A glutamate on one of the target's helices lies at the heart of this site, with the binder's CDR3 loop draped around it. The target is a DUF982 domain-containing protein from Shinella, possibly just one domain of it, and the binder is a 122-residue nanobody.

Target sequence: MPTTHWNRKLGILLPGALRPRFIEDIGNAMYVLAELWPVTYGKAYQRALAFCARALEGRGSAVRARLAFIAAAREARVQIVS

Starting nanobody: QVQLQESGGGLVQAGGSLRLSCAASGTISSNDGMGWYRQAPGKERELVASIRSDGSTNYADSVKGRFTISRDNAKNTVYLQMNSLKPEDTAVYYCAVLIYFPRLGLYAPYYWGQGTQVTVSS

Predicted starting complex, target first:
């Protein structure tokens, strides 16, 4: 089965968090965007949701989902620590 | 952790019927949905049918009127009744748990089965 897994985990520090969260699974990335993200708007945010959803549905690229997630983090000023 | 096991696939002549089953082991939230996807050789995986926690259903246009999704919540099992099968329905069929994300009010597939082959001969 195609994996929805990133080759390298990605660490982020959500606002108010004491510890980084490490993400290597696109399902977990989707959960973070949908439920834990500091905002629910923005072009990069919407693209990250879309690319993660496509990858989860087997219709996308894990690499593109990762890049879109990183862009969403930059847009929302979520620190990347890995 | 959720594990999904599909069954009921096989070879069938056009016009025939098959019933797919998917049993989930582990804990599924009462708010989550389940669905069936399919992937034909050389094509992208596509949603076939889904059923939400409230019992509402959604179907791909290509299967409306021919396929019926249903769910037995007590058994954590979802079914796909496939009638009037066409060669174009030939694919690997995958069961999925659709995680509900309440903050955004959307569903996305998260847990997947290994797939079951459905082959419809003309």
């Amino acid at each position: 089965m195609p994996t929805t897994h990133w080759n390298r985990k990605l660490g982020i520090l959500l606002p108010g968090a004491l510890r980084p969260r490490f993400i290597e699974d696109i399902g977990n990335a989707m959960y973070v965007l949908a439920e834990l993200w500091p905002v629910t708007y923005g072009k990069a945010y919407q693209r990250a949701l879309a690319f993660c959803a496509r990858a989860l549905e087997g219709r996308g690229s894990a690499v593109r989902a990762r890049l879109a997630f990183i862009a969403a983090a930059r847009e929302a000023r979520v620190q990347i620590v890995s | 952790q959720v594990q999904l096991q599909e069954s009921g696939g096989g070879l069938v002549q056009a016009g025939g019927s098959l019933r797919l089953s998917c049993a989930a082991s582990g804990t599924i939230s009462s708010n989550d949905g389940m669905g069936w996807y399919r992937q034909a050789p050389g094509k992208e995986r596509e949603l076939v049918a889904s059923i939400r926690s409230d019992g509402s259903t959604n179907y791909a246009d290509s299967v409306k009127g021919r396929f019926t999704i249903s769910r037995d919540n007590a058994k954590n099992t979802v079914y796909l009744q496939m009638n009037s099968l066409k060669p174009e329905d030939t694919a690997v069929y995958y069961c999925a748990v659709l995680i509900y994300f309440p903050r955004l009010g959307l569903y996305a597939p998260y847990y997947w089965g290994q797939g079951t082959q459905v082959t419809v001969s003309s």

All structures and binding outcomes here are computed, not measured. Numbering runs sequentially along each chain, without an antibody scheme. Every mutation is in the binder, and each design is built on and compared with the incumbent, the best design so far.

## Design 1

Q: Y107→L alters a CDR3 residue with no steady target contact. Is it a predicted gain, loss or neutral change for binding?

A: A large predicted loss, with no reliable binding position. Contacts do not explain this; the tyrosine may support the loop's shape.

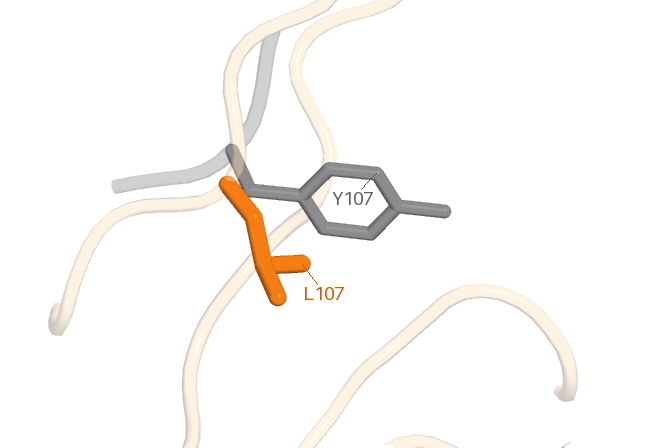
Y107→L, with old side chain gray and new orange; target residues, blue in these close-ups, are too distant to appear. Each close-up shows one of several predicted models, with close polar atoms joined by dashes; the text counts only contacts that most of the models share.

## Design 2

Q: CDR3's R103 lies against target E35 and T40. Its backbone hydrogen-bonds to E35, and it also bonds to the backbone of target E35 and W37. What is the net predicted effect of R103→Y?

A: A large net loss in predicted binding, and the complex becomes uncertain. Tyrosine probably cannot replace arginine's flexible reach and hydrogen-bond donors.

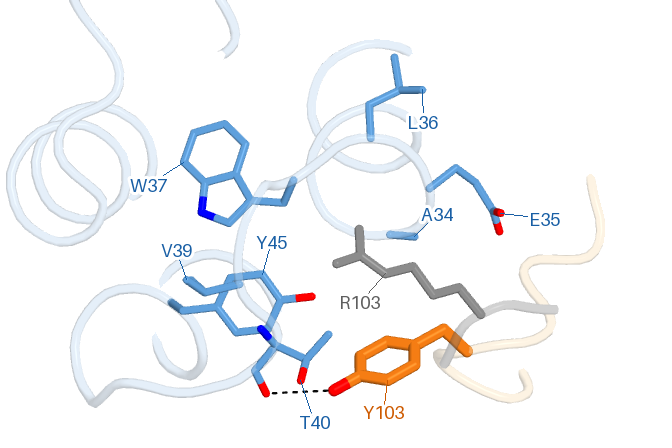
R103→Y near target E35, W37 and T40.

## Design 3

Q: In CDR3, F101 covers target M30, Y31, A34 and E35, while L104 meets target A34, T40 and L49. Is F101→G + L104→A predicted to raise affinity?

A: No, predicted affinity falls sharply, and no dependable complex emerges. Both mutations strip away hydrophobic surface, a likely cause, but their shares cannot be separated.

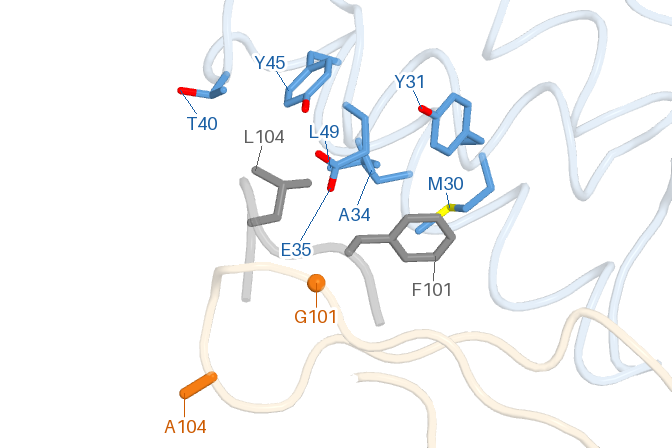
F101→G + L104→A laid onto the earlier pose, near target M30, Y31, A34 and L49.

## Design 4

Q: L104→E alone replaces the leucine beside target A34, T40 and L49. Predicted gain, loss or neutral?

A: A predicted loss. The glutamate keeps target A34 and hydrogen-bonds to target Y45, but leaves T40 and L49. Binder R103 trades its bond to the backbone of target E35 for those of L33 and A34. The new bonds apparently cannot repay placing a charge in a largely nonpolar spot.

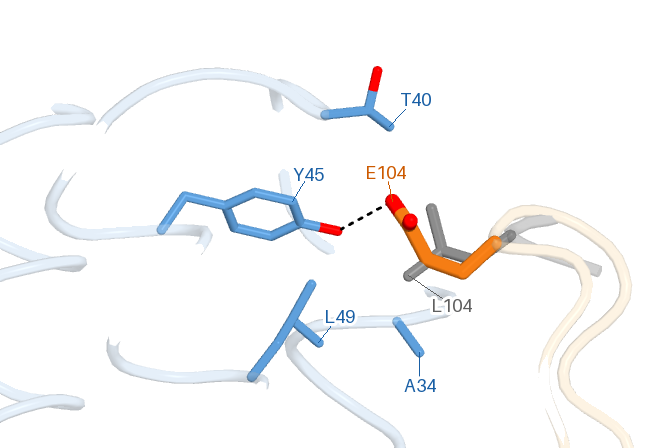
L104→E among target A34, T40, Y45 and L49.

## Design 5

Q: F101→Y adds a hydroxyl to the ring covering target M30, Y31, A34 and E35. What is the net computed effect on binding?

A: A net computed gain, and this becomes the incumbent. The tyrosine touches the same residues, so contacts do not explain the gain. Its hydroxyl may suit the patch's polar edge.

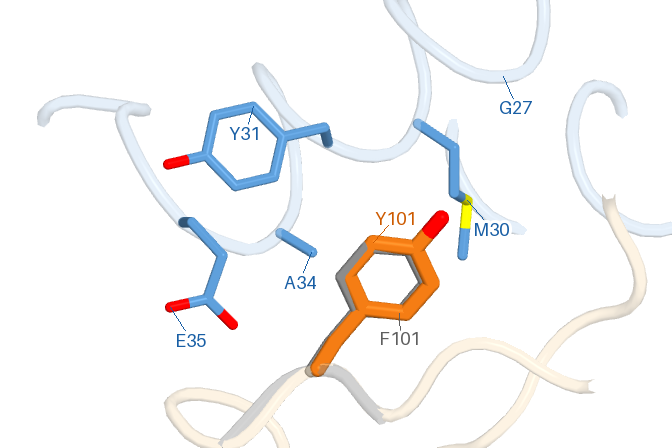
F101→Y against target M30, Y31, A34 and E35.

## Design 6

Q: Binder N31, in CDR1, has no steady target contact, and CDR3's L106 rests on target M30. Is N31→S + L106→P expected to improve affinity?

A: No, expected affinity drops steeply, with no trustworthy placement. Proline may distort CDR3, although the serine could also contribute.

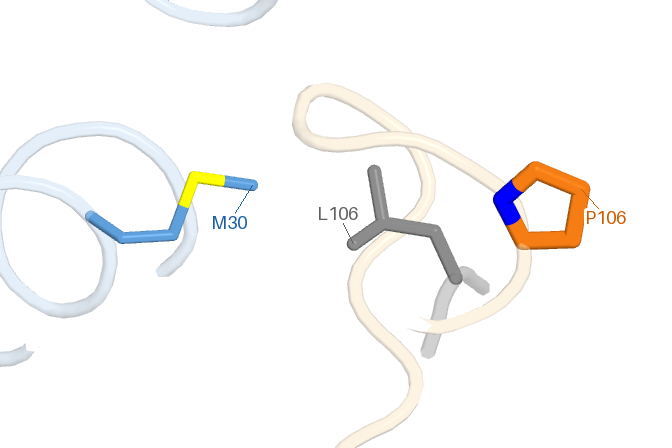
L106→P laid onto the earlier pose, beside target M30.

## Design 7

Q: A108→V enlarges a CDR3 residue that only grazes target M30 and L56. Is modelled binding a gain, a loss or neutral?

A: A modelled gain, giving a new incumbent. Valine settles against target A53 and L56, while binder P109 gives up L56. The branched side chain probably fills hydrophobic space that alanine leaves open.

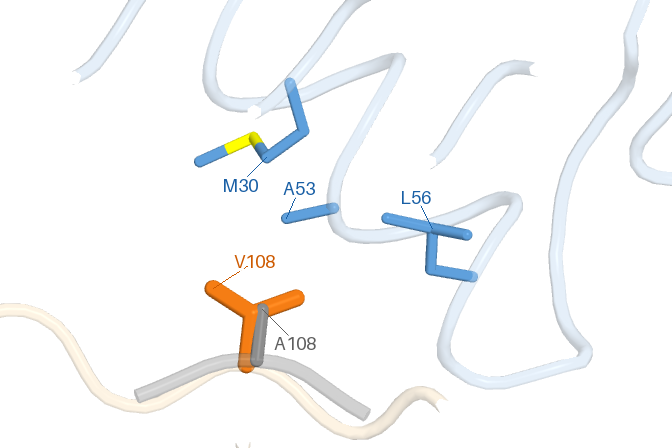
A108→V near target M30, A53 and L56.

## Design 8

Q: CDR3's P102 sits against target E35. What net effect is predicted for P102→S?

A: A large net loss in predicted binding. Serine hardly reaches E35, and binder R103's backbone loses its hydrogen bond to that glutamate. Proline's rigidity probably holds the neighbouring backbone in position.

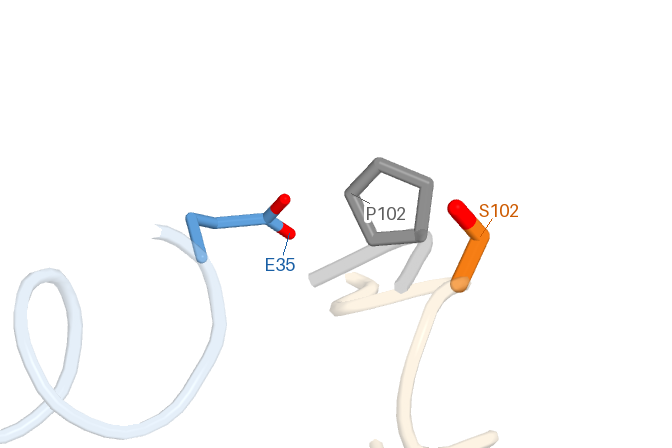
P102→S beside target E35.

## Design 9

Q: In CDR3, L106 now just brushes target M30, while Y110 hydrogen-bonds to target D25 and touches G27 and L56. Is L106→I + Y110→R a predicted gain in affinity?

A: Yes, predicted affinity improves, and both mutations are carried forward. I106 remains marginal against M30. R110 forms a salt bridge with target D25, hydrogen-bonds to N28 and keeps G27. Charge pairing is a plausible reason, but neither mutation is tested alone.

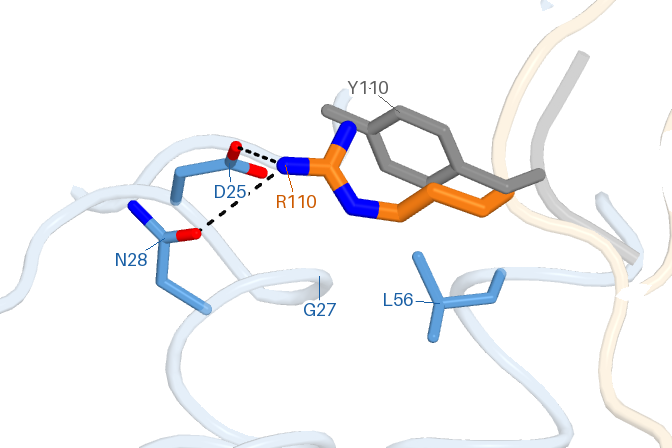
Y110→R near target D25, G27, N28 and L56.

## Design 10

Q: I106→Y puts a ring where isoleucine skims target M30. Predicted gain, loss or neutral?

A: A large predicted loss. Tyrosine only brushes target M30 and L49, while contacts shift elsewhere. Binder R103 gains target A34 and a bond to E35's backbone, but its own backbone lets go of E35, as does binder P102. In the framework, R45 gains target G58 and E44 loses target R59. The bulky ring may nudge the binder out of register.

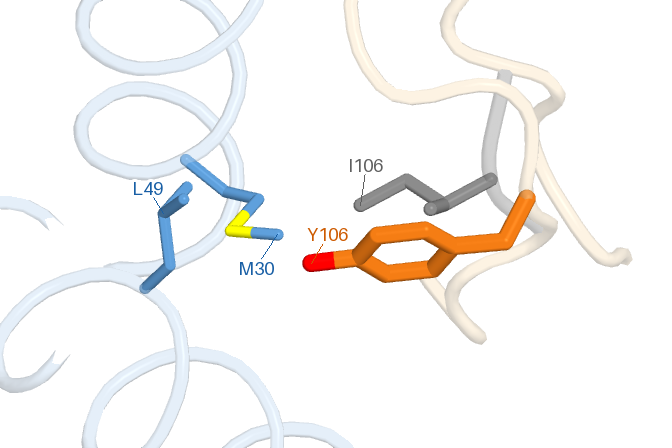
I106→Y near target M30 and L49.

## Design 11

Q: N31→D adds a charge at the binder's CDR1 position that lacks steady target contact. What is the net modelled effect?

A: Essentially no net effect on modelled binding, so the incumbent stays. Aspartate also finds no lasting partner, probably lying outside the interface.

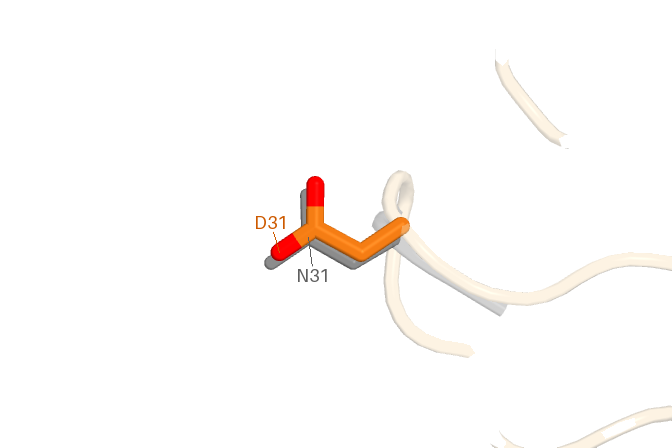
N31→D, with no target residue close enough to draw.

## Design 12

Q: Binder R103 holds target E35, W37 and T40, and R110 engages target D25, G27 and N28. Is R103→W + R110→L predicted to raise affinity?

A: No, predicted affinity falls greatly, and the binder cannot be placed with confidence. Hydrophobic side chains probably suit these polar partners poorly, though the pairing hides each mutation's part.

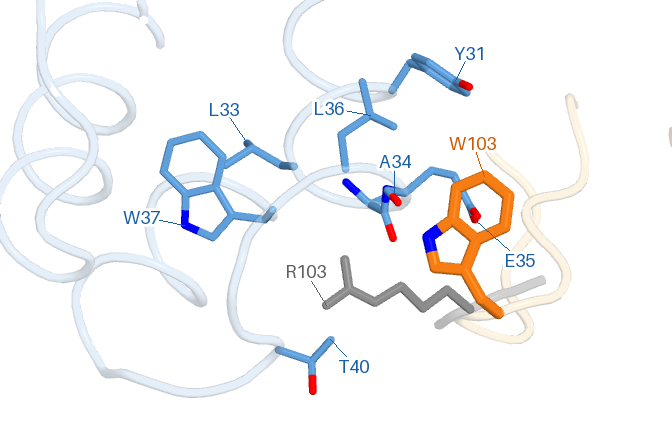
R103→W laid onto the earlier pose, near target E35, W37 and T40.

## Design 13

Q: R103→G + L104→V shrinks neighbours that together contact target A34, E35, W37, T40 and L49. Is the computed result a gain, a loss or neutral?

A: A large computed loss, without a credible complex. Lost hydrogen bonds, reduced nonpolar reach or both could be responsible.

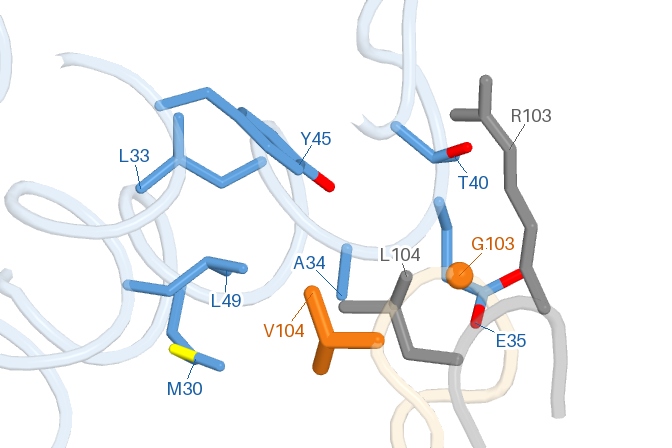
R103→G + L104→V laid onto the earlier pose, near target A34, E35, T40 and L49.

## Design 14

Q: CDR3's P109 leans on target E57. What is the net predicted effect of P109→D?

A: A large net loss in predicted binding. Aspartate still touches E57, bringing like charges together, and binder E44 loses target R59. Repulsion is the likely cause, perhaps compounded by a looser loop.

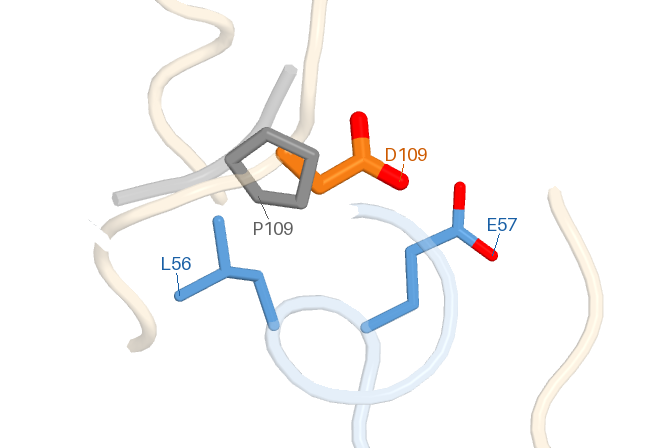
P109→D beside target L56 and E57.

## Design 15

Q: R103→G alone removes the side chain lying along target E35 and T40 and bonding to W37's backbone. Is affinity expected to improve?

A: No, expected affinity plunges, and the pose is unreliable. With tyrosine also faring badly, arginine's particular chemistry seems to matter. This mutation suffices for a loss like design 13's, leaving the valine's effect there unknown.

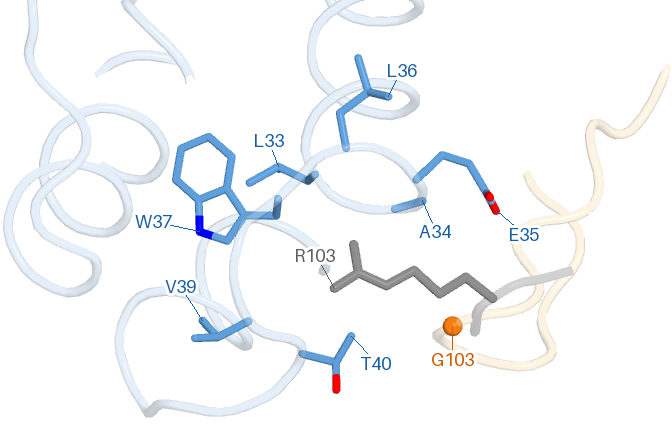
R103→G laid onto the earlier pose, near target E35, W37 and T40.

## Design 16

Q: Binder Y101 covers target M30, Y31, A34 and E35, and P102 also meets E35. Is Y101→S + P102→A a predicted gain, loss or neutral change?

A: A large predicted loss. S101 hydrogen-bonds to target E35 and A34's backbone, while A102 scarcely reaches E35. Binder R103 loses its backbone bond to E35, and V108 leaves target A53 and L56. Other new contacts, including binder I99 with target Y31, apparently cannot compensate. Losing either the ring or proline's stiffness could be to blame.

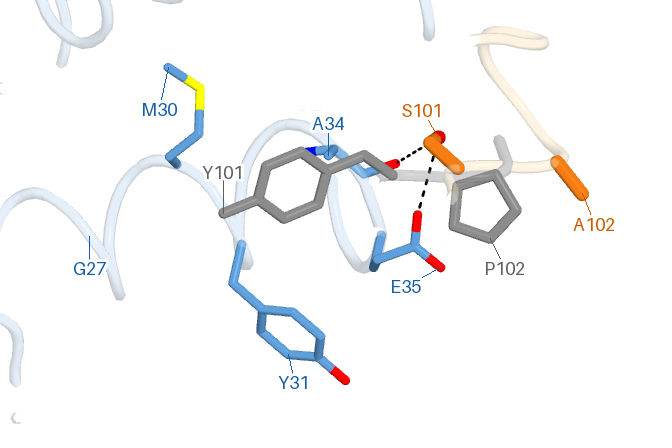
Y101→S + P102→A near target M30, Y31, A34 and E35.

## Design 17

Q: L104→F enlarges the side chain nestled among target A34, T40 and L49. What is the net computed effect on binding?

A: A large net computed loss, with no convincing placement. Phenylalanine is hydrophobic but probably too bulky. Taken with the glutamate result, this suggests that both shape and polarity matter here.

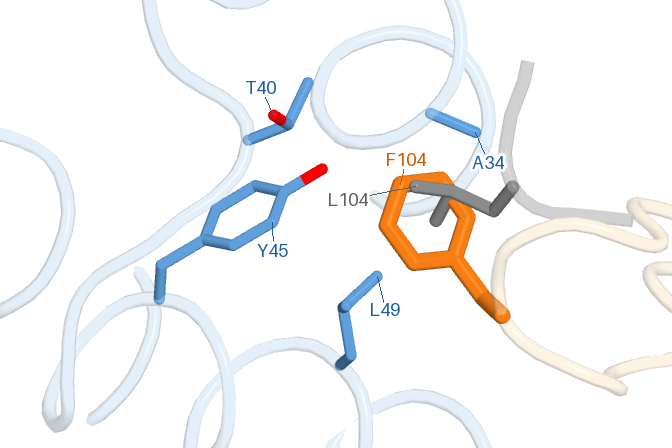
L104→F among target A34, T40, Y45 and L49.

## What the target wants

Design 9 is the best overall, carrying F101→Y + L106→I + A108→V + Y110→R. It is predicted to bind far better than the start, with a confidently modelled interface.

Final nanobody: QVQLQESGGGLVQAGGSLRLSCAASGTISSNDGMGWYRQAPGKERELVASIRSDGSTNYADSVKGRFTISRDNAKNTVYLQMNSLKPEDTAVYYCAVLIYYPRLGIYVPRYWGQGTQVTVSS

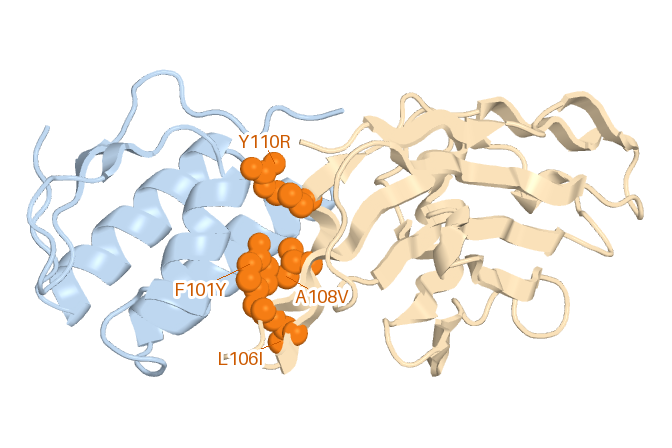
The final complex, target pale blue and binder pale orange, with side chains that differ from the start as orange spheres.

The predictions favor a binder led by CDR3. At 101 they favor an aromatic ring, tyrosine over phenylalanine, across target M30, Y31, A34 and E35. P102 and R103 hold the region around target E35, apparently through a rigid backbone and well-placed hydrogen bonds. Leucine suits 104, against target A34, T40 and L49, and valine suits 108, against target A53 and L56. Arginine at 110 pairs with target D25, though its benefit is seen only alongside I106. Binder P109 and framework W112 meet target E57, while framework E44 meets target R59.

The predictions argue against replacing P102 or R103, an acid at 104 or 109, and aromatic bulk at 104 or 106. They also favor keeping Y107, even though it has no steady target contact in the starting design.